A helical minibinder for a lipoyl-binding domain-containing protein

A phenylalanine on one strand of this target has an aspartate just before it and another two places after, so greasy and acidic surfaces lie side by side. What should a binder put there, and around it? The target is a lipoyl-binding domain-containing protein from a Planctomycetota bacterium, and the binder is a chain of 82 residues.

Target sequence: MKYYLSLSSGREVELEVLEQGPGTARLLVDGREVAADFLDVDRLGQYAVGLDGRSYAASIEARSDTQLVVTLAGESFAVTAVDERERAAGELAASRPKAETIMASMPGIVVGLRVELGQTLEPGDPVLVLEAMKMQNEICSEHGGIVQEILVEAGESVAGNQLLVKLAPLEEEA
Starting binder sequence: SAEEEARRALLEARRRLVDFYRRRASRGLDPESVEAAIASFDENYFRTPRQEPIDEGTEGGRRRRQRAMAAAILLALEVADQ

Modelled complex:
């Protein structure tokens, strides 16, 4: 099984499990062969690792199935870890037409809507105008779509990251 | 009490950690590294938010543990290389 790991530093690593036994694993880490001892200490996020005669204790918080925070040697590291089946499934989903959501990038006031329910949009078409920081900002659709929901009205005050409009995918057969 | 139960769980987990390293000691175990690992465990045990127990009877639980193994080994290797 191959794993793809991303560190917050921007480092990306491929790790392949070649062989795994009770408390041991032989791996390829970016093509480097590594022999490790490994124990799930308590099934609750505590792990033991042995490398080249050195010992490490890792505490792992799972923020999601793939988003981990590893605390080891007095430091914490944010890690994204996906296996090759998840990677393949994610690539398949990314190749499908996507529903687009229009979000406020910052707090502001909706000056006006440029769309109606059921309207078909092309990529780049205007959706609404948001006034923020004394400036009017035209918010456009990135991918196009069919206006599915309009969740705000002209004159309404909105928060940063507030959902404003939902678009259904344009792809035939929706 | 809840505090007594938590302390007992900590001591039991710590014992498993120590026993694991001692079973590997015949391979040239570094005692300072073991002491550092134990100190790290003691420091971080209650700092890590409580996780749901891994359910090894499910594919999802097994995959979660394998991702954790991969991450733990990678970070140990990164620290060892410094």
């Amino acid at each position: 099984m191959k794993y793809y790991l991303s560190l917050s530093s921007g480092r990306e690593v491929e790790l392949e499990v070649l062989e795994q036994g009770p408390g041991t694993a032989r791996l390829l880490v970016d093509g480097r062969e590594v022999a490790a001892d490994f124990l799930d200490v308590d099934r609750l996020g505590q792990y033991a690792v042995g490398l080249d005669g050195r010992s490490y204790a890792a505490s792992i918080e799972a923020r999601s199935d793939t988003q981990l925070v590893v605390t080891l040697a007095g430091e914490s590291f944010a890690v994204t870890a996906v296996d090759e089946r998840e990677r393949a499934a994610g690539e398949l989903a990314a190749s499908r037409p996507k529903a687009e959501t229009i979000m406020a990038s910052m707090p502001g006031i909706v000056v006006g809507l440029r769309v109606e329910l059921g309207q078909t949009l092309e990529p780049g078409d205007p959706v609404l105008v948001l006034e923020a920081m004394k400036m009017q900002n035209e918010i456009c659709s990135e991918h196009g779509g069919i206006v599915q929901e309009i969740l705000v009205e002209a004159g309404e005050s909105v928060a940063g990251n507030q959902l404003l409009v939902k678009l259904a995918p344009l792809e035939e057969e929706a | 009490s809840a505090e007594e139960e938590a302390r007992r769980a900590l001591l039991e987990a710590r014992r498993r950690l120590v026993d694991f390293y001692r079973r590997r000691a015949s391979r040239g175990l570094d005692p300072e590294s073991v002491e550092a690992a134990i100190a790290s465990f003691d420091e971080n045990y209650f700092r890590t938010p409580r996780q749901e127990p891994i359910d090894e009877g499910t594919e999802g639980g097994r995959r979660r543990r394998q991702r954790a193994m991969a991450a733990a080994i990678l970070l140990a290797l990164e620290v060892a290389d410094q």

The phenylalanine is F38, and its acidic neighbors are D37 and D40. Around them, the site is mostly strands, with many small and greasy side chains. In the starting design, helices 1 and 3 of the binder cover much of this surface, and helix 2 reaches S55, Y56 and Q46. Every structure here is a computed model, and every verdict on binding is a prediction drawn from such models, not a laboratory measurement. Each trial changes the best design so far, which at first is the starting design.

1. Which direction does the affinity for the target move with A76R, a mutation in the middle of the binder's helix 3? Result: Downward, and by a large margin, in the prediction. The starting A76 is a small side chain resting against the target's V49, L51 and Y56. R76 keeps L51 and Y56 and gains a hydrogen bond to Y56, but it loses V49 and comes close to the target's R54, which carries the same charge. A likely reason is that a long, charged side chain is a poor fit for a greasy spot beside another arginine. The starting design remains the best design so far.

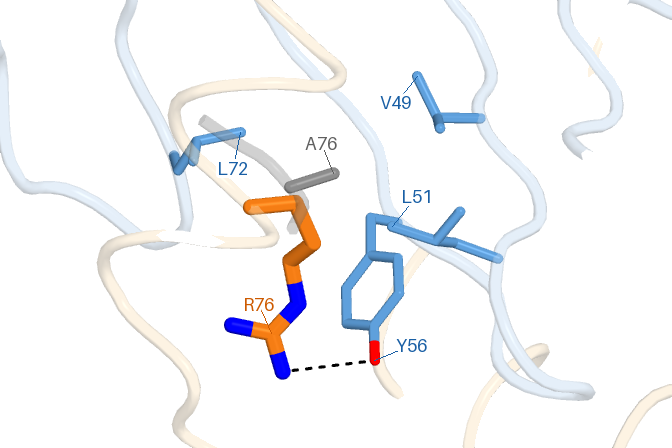
Close-up of A76R, with the old side chain in gray, the new one in orange and the target's V49, L51, Y56 and L72 in blue. These views use one predicted model apiece and draw its polar contacts as dashes; the text goes by what most predictions agree on, which may be fewer bonds.

2. Which direction does binding move with L75Y, one position earlier on helix 3? Result: Nowhere; it is predicted to stay flat. L75 lies against the target's V70 and F77. Y75 keeps both and adds L7 and V79, while nearby A70 loses its contact with Y3 and E78 no longer packs against R11. The larger aromatic ring seems to be accommodated, and its extra contacts may simply be offset by those small losses. The mutation is not carried forward.

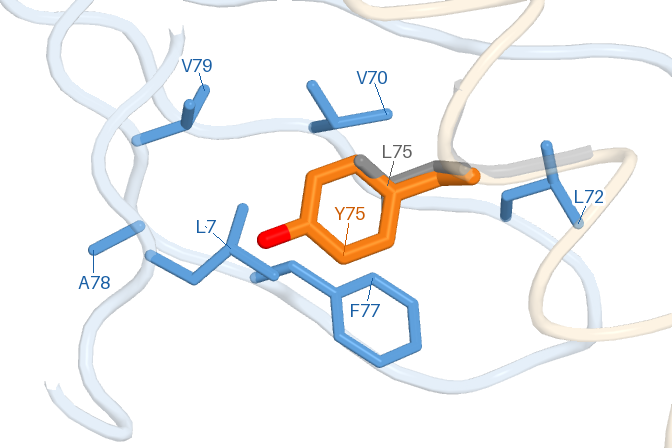
Close-up of L75Y, with the target's L7, V70, L72, F77, A78 and V79.

3. Estimate whether A68Y, near the start of helix 3, improves, impairs, or maintains binding. Result: It likely maintains binding, according to the model. A68 touches only Y47 of the target. Y68 holds that contact and reaches I60 and L68 as well. Elsewhere, however, the binder's D81 loses its salt bridge with the target's R32, and a backbone hydrogen bond between I54 and R43 disappears. The new greasy contacts may be paid for by these polar losses. The starting design still stands as the best.

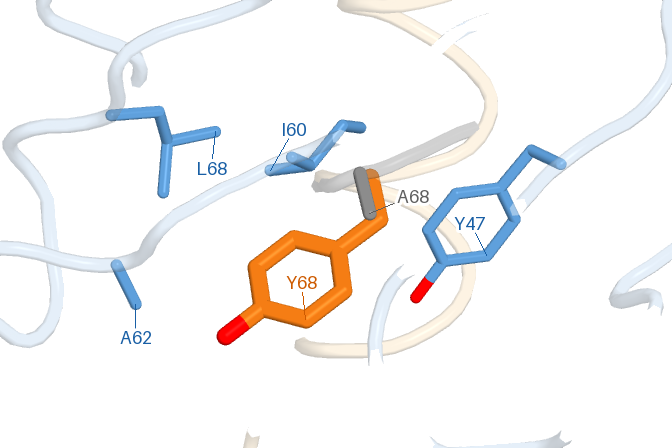
Close-up of A68Y, with the target's Y47, I60, A62 and L68.

4. Is the E56D variant, changed in the loop before helix 3, worse at binding the target than the best design so far? Result: Yes, it is predicted to be worse. E56 only grazes the target's R43, and the shorter D56 has no steady contact with the target at all. The charge is unchanged, so the difference is one of length. Other contacts shift too: T48 loses S59, Q51 loses E61, and L17 exchanges A57 for V41. These are modest changes, and they do not fully explain the drop. The mutation is left behind.

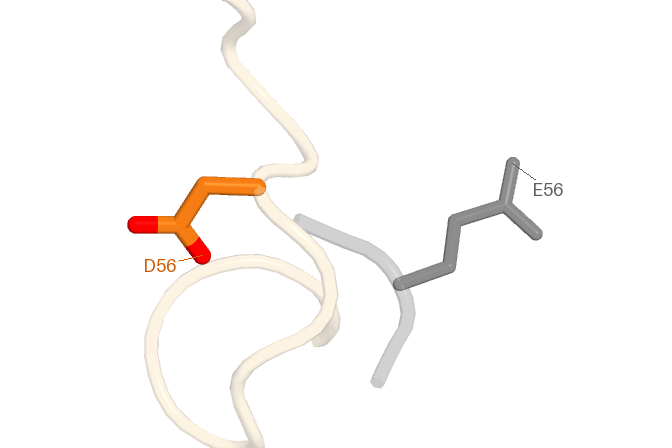
Close-up of E56D, with the old binder laid onto the new pose; no target residue is close enough to be drawn.

5. Would R65L, near the start of helix 3, be a step backward for this binder? Result: No, a step forward, by the model's estimate. R65 packs against the target's D40 and forms a salt bridge with it. L65 gives up the salt bridge but still touches D40, and it now packs against F38. A plausible reading is that a greasy side chain beside F38 is worth more here than the charge pairing. Contacts of Q51, Q66 and R67 also shift, so the leucine may not account for the whole gain. R65L is carried forward, and the design containing it becomes the best so far.

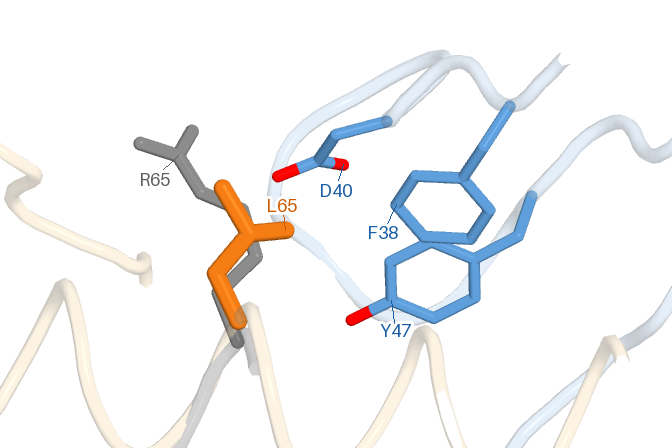
Close-up of R65L, with the target's F38, D40 and Y47.

6. Would the Y21F variant, altered on helix 1, bind the target better or worse than the best design so far? Result: Better than the reference, in the prediction. Y21 packs against the target's A48 and S55, and its side chain hydrogen-bonds to the backbone of Y56. F21 keeps the packing and loses the hydrogen bond, with no other contact change noted. The hydroxyl may cost more to bury than its hydrogen bond returns. Y21F joins R65L in the best design so far.

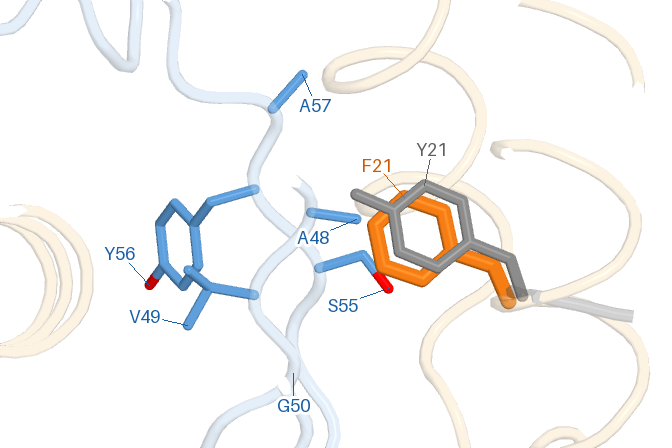
Close-up of Y21F, with the target's A48, V49, G50, S55, Y56 and A57.

7. Which direction does the affinity for the target move with A72T, on the target-facing side of helix 3? Result: Nowhere; the predicted affinity stays put. A72 only grazes its surroundings, among them F38, V49 and A58 of the target. T72 packs properly against those three. The slightly larger side chain evidently fits, but its polar hydroxyl finds no hydrogen-bonding partner on the target, which may limit its value. The best design so far keeps A72.

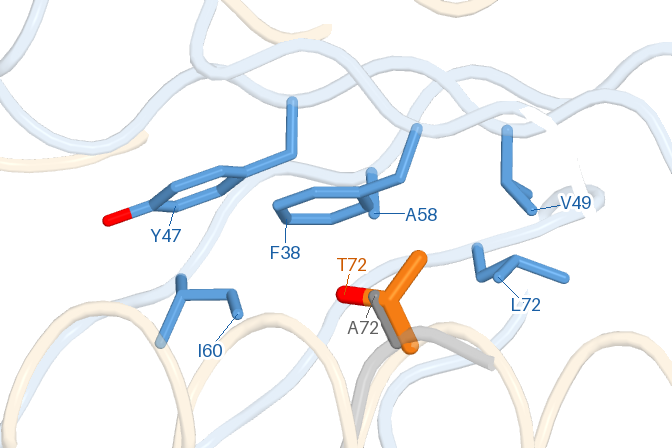
Close-up of A72T, with the target's F38, Y47, V49, A58, I60 and L72.

8. Which direction does binding move with V34T, on helix 2? Result: Nowhere; it is expected to stay flat. V34 brushes the target's S55, whereas T34 makes a hydrogen bond to it. The two side chains are close in size, so the change is mainly one of polarity. The new bond may be worth little overall, since a hydroxyl must give up water to form it. V34 stays in the best design so far.

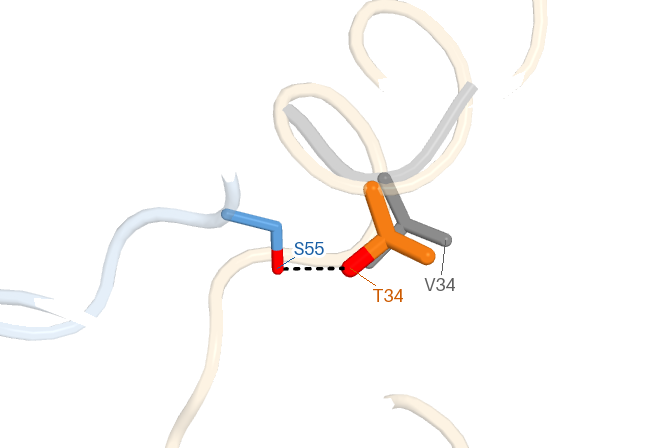
Close-up of V34T, with the target's S55.

9. Estimate whether R50K, in the loop between helices 2 and 3, improves, impairs, or maintains binding. Result: It likely maintains binding, as far as the model can tell. R50 scarcely meets the target's L44, while K50 packs against it, and nearby Q51 gains a contact with A62. Both versions carry a positive charge, so the character of the position hardly changes, which fits the flat result. The mutation is not adopted.

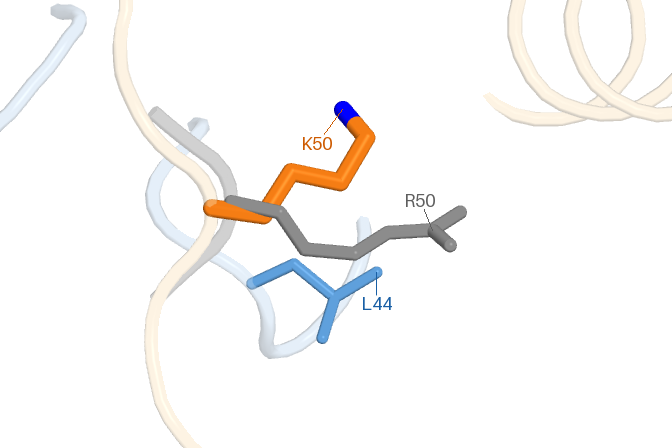
Close-up of R50K, with the target's L44.

10. Is the A36R variant, changed on helix 2, worse at binding the target than the best design so far? Result: No, it is predicted to be equivalent. Neither A36 nor R36 has a steady contact with the target. Even a long, charged side chain makes no visible difference here, presumably because the position points away from the interface. The best design so far is unchanged.

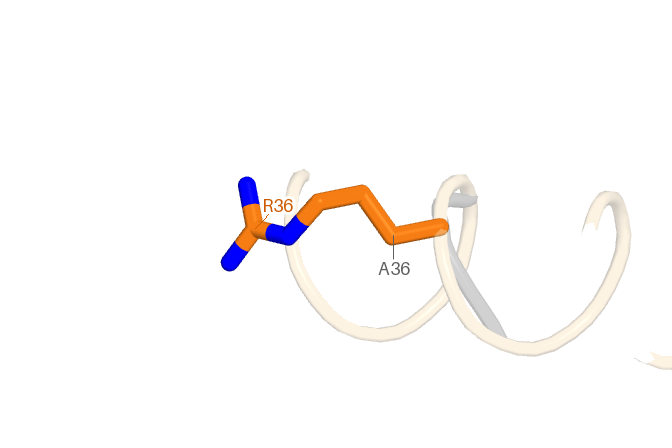
Close-up of A36R; no target residue is close enough to be drawn.

11. Would M69F, in helix 3, be a step backward for this binder? Result: Yes, binding worsens in the prediction. M69 packs against four target residues: V17, Q20, A25 and F38. F69 keeps only F38. New salt bridges appear elsewhere, from R63 to E86 and from D81 to R32, yet they do not rescue the design. The rigid ring probably cannot follow this surface as a flexible methionine does. M69 is retained.

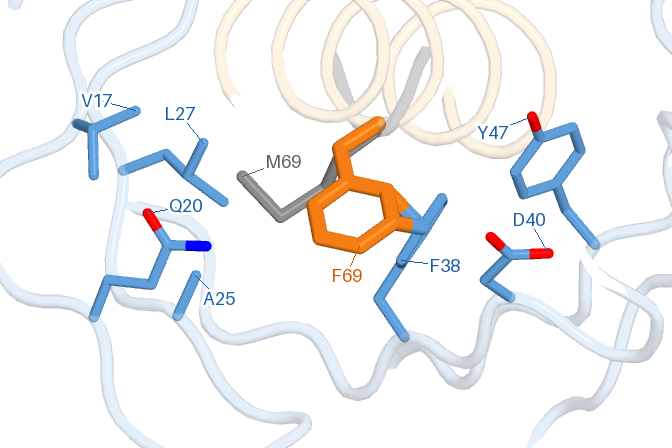
Close-up of M69F, with the target's V17, Q20, A25, L27, F38, D40 and Y47.

12. Would the A37I variant, altered on helix 2, bind the target better or worse than the best design so far? Result: Worse than the reference, and far worse, by the computed estimate. A37 fits against the target's S55 and Y56, but I37 touches only S55. Neighboring contacts fail as well: S33 loses its packing on R54 and its hydrogen bond to the backbone of S55, and D30 loses a backbone hydrogen bond with G53. N44 gains hydrogen bonds in exchange, without making up the loss. The isoleucine is probably too bulky for this close approach. A37 remains.

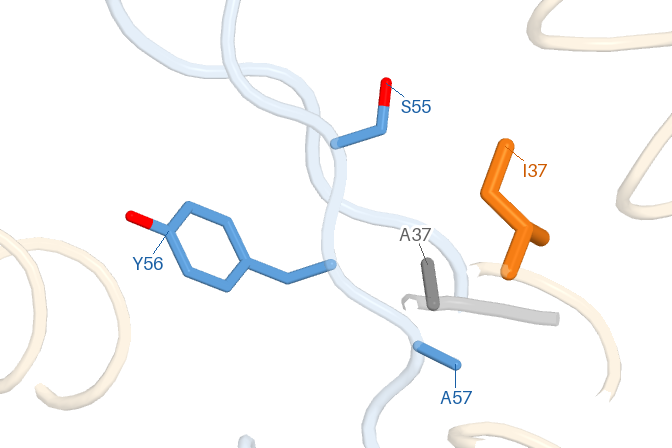
Close-up of A37I, with the target's S55, Y56 and A57.

13. Which direction does the affinity for the target move with L74V, on helix 3? Result: Nowhere; the model has it staying put. L74 packs against the target's L5 and V13. V74 keeps both and also meets L7 and L15, while M69 loses V17. Both side chains are greasy and the surface around them is too, so a modest trim in size appears to be tolerated. L74 stays in the best design so far.

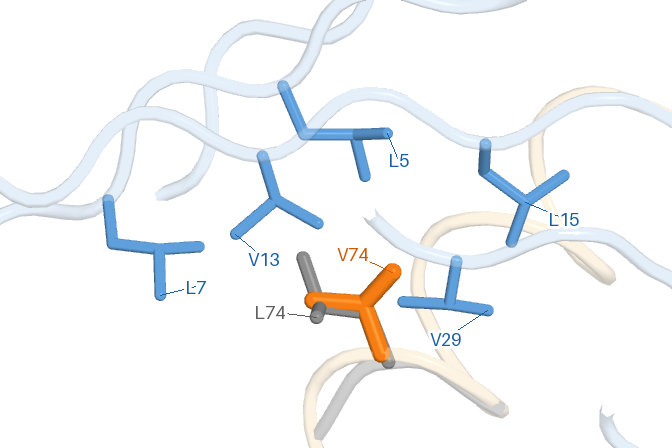
Close-up of L74V, with the target's L5, L7, V13, L15 and V29.

14. Which direction does binding move with L77A, further along helix 3? Result: Nowhere; it is predicted to stay flat. L77 packs against the target's V29, V34 and L51, but A77 merely skims R32 and L51. Such a loss of greasy contact would usually be expected to hurt, and the contacts do not explain why it doesn't here. The mutation is not carried forward.

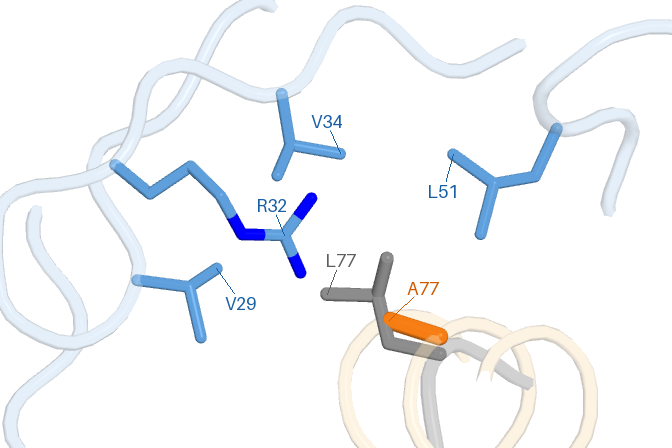
Close-up of L77A, with the target's V29, R32, V34 and L51.

15. Estimate whether F20V, on helix 1, improves, impairs, or maintains binding. Result: It likely impairs binding, and severely, in the model. F20 spreads over the target's D37, F38, L39 and A48, while V20 holds only L39. R16, on the same helix, also loses its hydrogen bond to the backbone of V41. The likeliest reason is size: valine is greasy too, but too small to cover what the phenylalanine covers. F20 is kept.

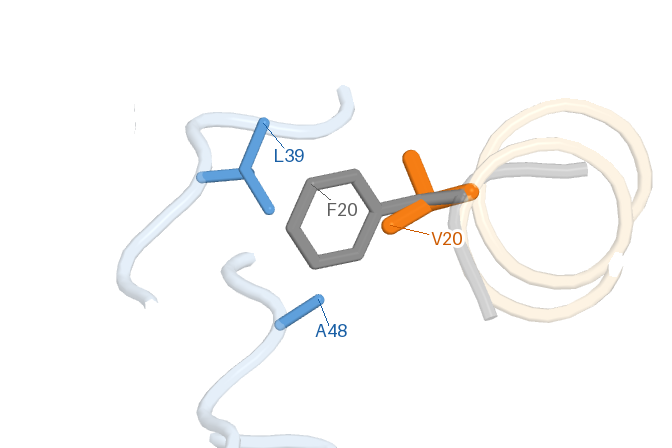
Close-up of F20V, with the old binder laid onto the new pose and the target's L39 and A48.

16. Is the Q66R variant, changed near the start of helix 3, worse at binding the target than the best design so far? Result: No, it is equivalent, by prediction. Q66 hydrogen-bonds to the target's Y3 and Q20 and packs against Y3 and V17. R66 keeps only the hydrogen bond to Y3 and sits near R85, which has the same charge. R67 gains a contact with D65, which may offset part of the loss. Q66 stays.

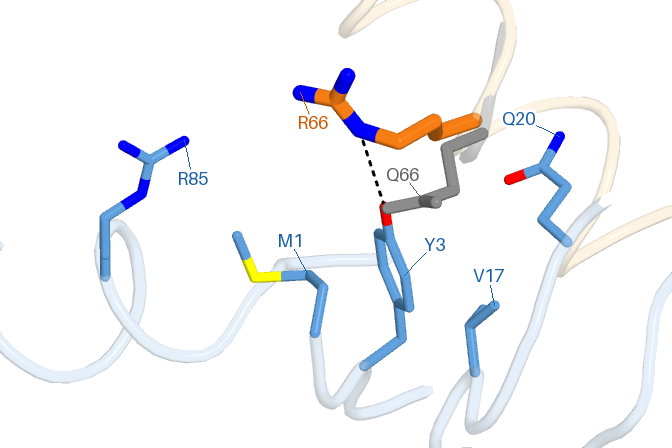
Close-up of Q66R, with the target's M1, Y3, V17, Q20 and R85.

The best design overall is therefore the starting sequence with two mutations, R65L and Y21F. Together they are predicted to bind far better than the start.

Final binder sequence: SAEEEARRALLEARRRLVDFFRRRASRGLDPESVEAAIASFDENYFRTPRQEPIDEGTEGGRRRLQRAMAAAILLALEVADQ

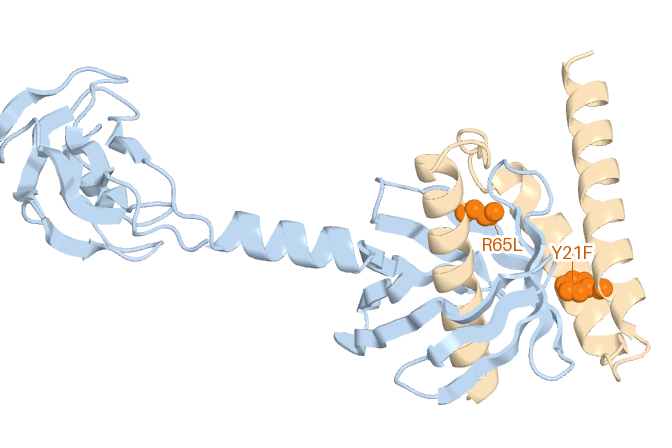
The whole final complex, with the target in pale blue, the binder in pale orange and the side chains that differ from the start as orange spheres.

What does this target want from a binder? The predictions favor greasy side chains over the strands, shaped to fit at each position. On helix 1, position 20 calls for a large aromatic residue across D37, F38, L39 and A48, since valine falls far short. Position 21 does better as phenylalanine than as tyrosine. On helix 3, leucine at 65 beside F38 is favored over arginine, despite the lost salt bridge with D40, and flexible methionine at 69 is favored over phenylalanine.

Where the backbones come close, the models favor small residues. Alanine at 37 outdoes isoleucine, and alanine at 76 outdoes arginine. Not every position is so strict: 68, 72, 74, 75 and 77 on helix 3 each tolerate the one substitution tried, as do 34, 36, 50 and 66 elsewhere or at the helix's edge. In the loop, glutamate at 56 is favored over aspartate, for reasons the contacts leave unclear.

Polar contacts around the rim, such as the salt bridge from the binder's R24 to D37 and that from E78 to R11, persist in the final model, but neither binder residue was varied, so their worth is untested. The things to avoid are a long charged side chain at 76, bulk at 37, and a reduced side chain at 20. A new hydrogen bond or salt bridge is also no guarantee of a gain: several appear in these trials without any predicted improvement.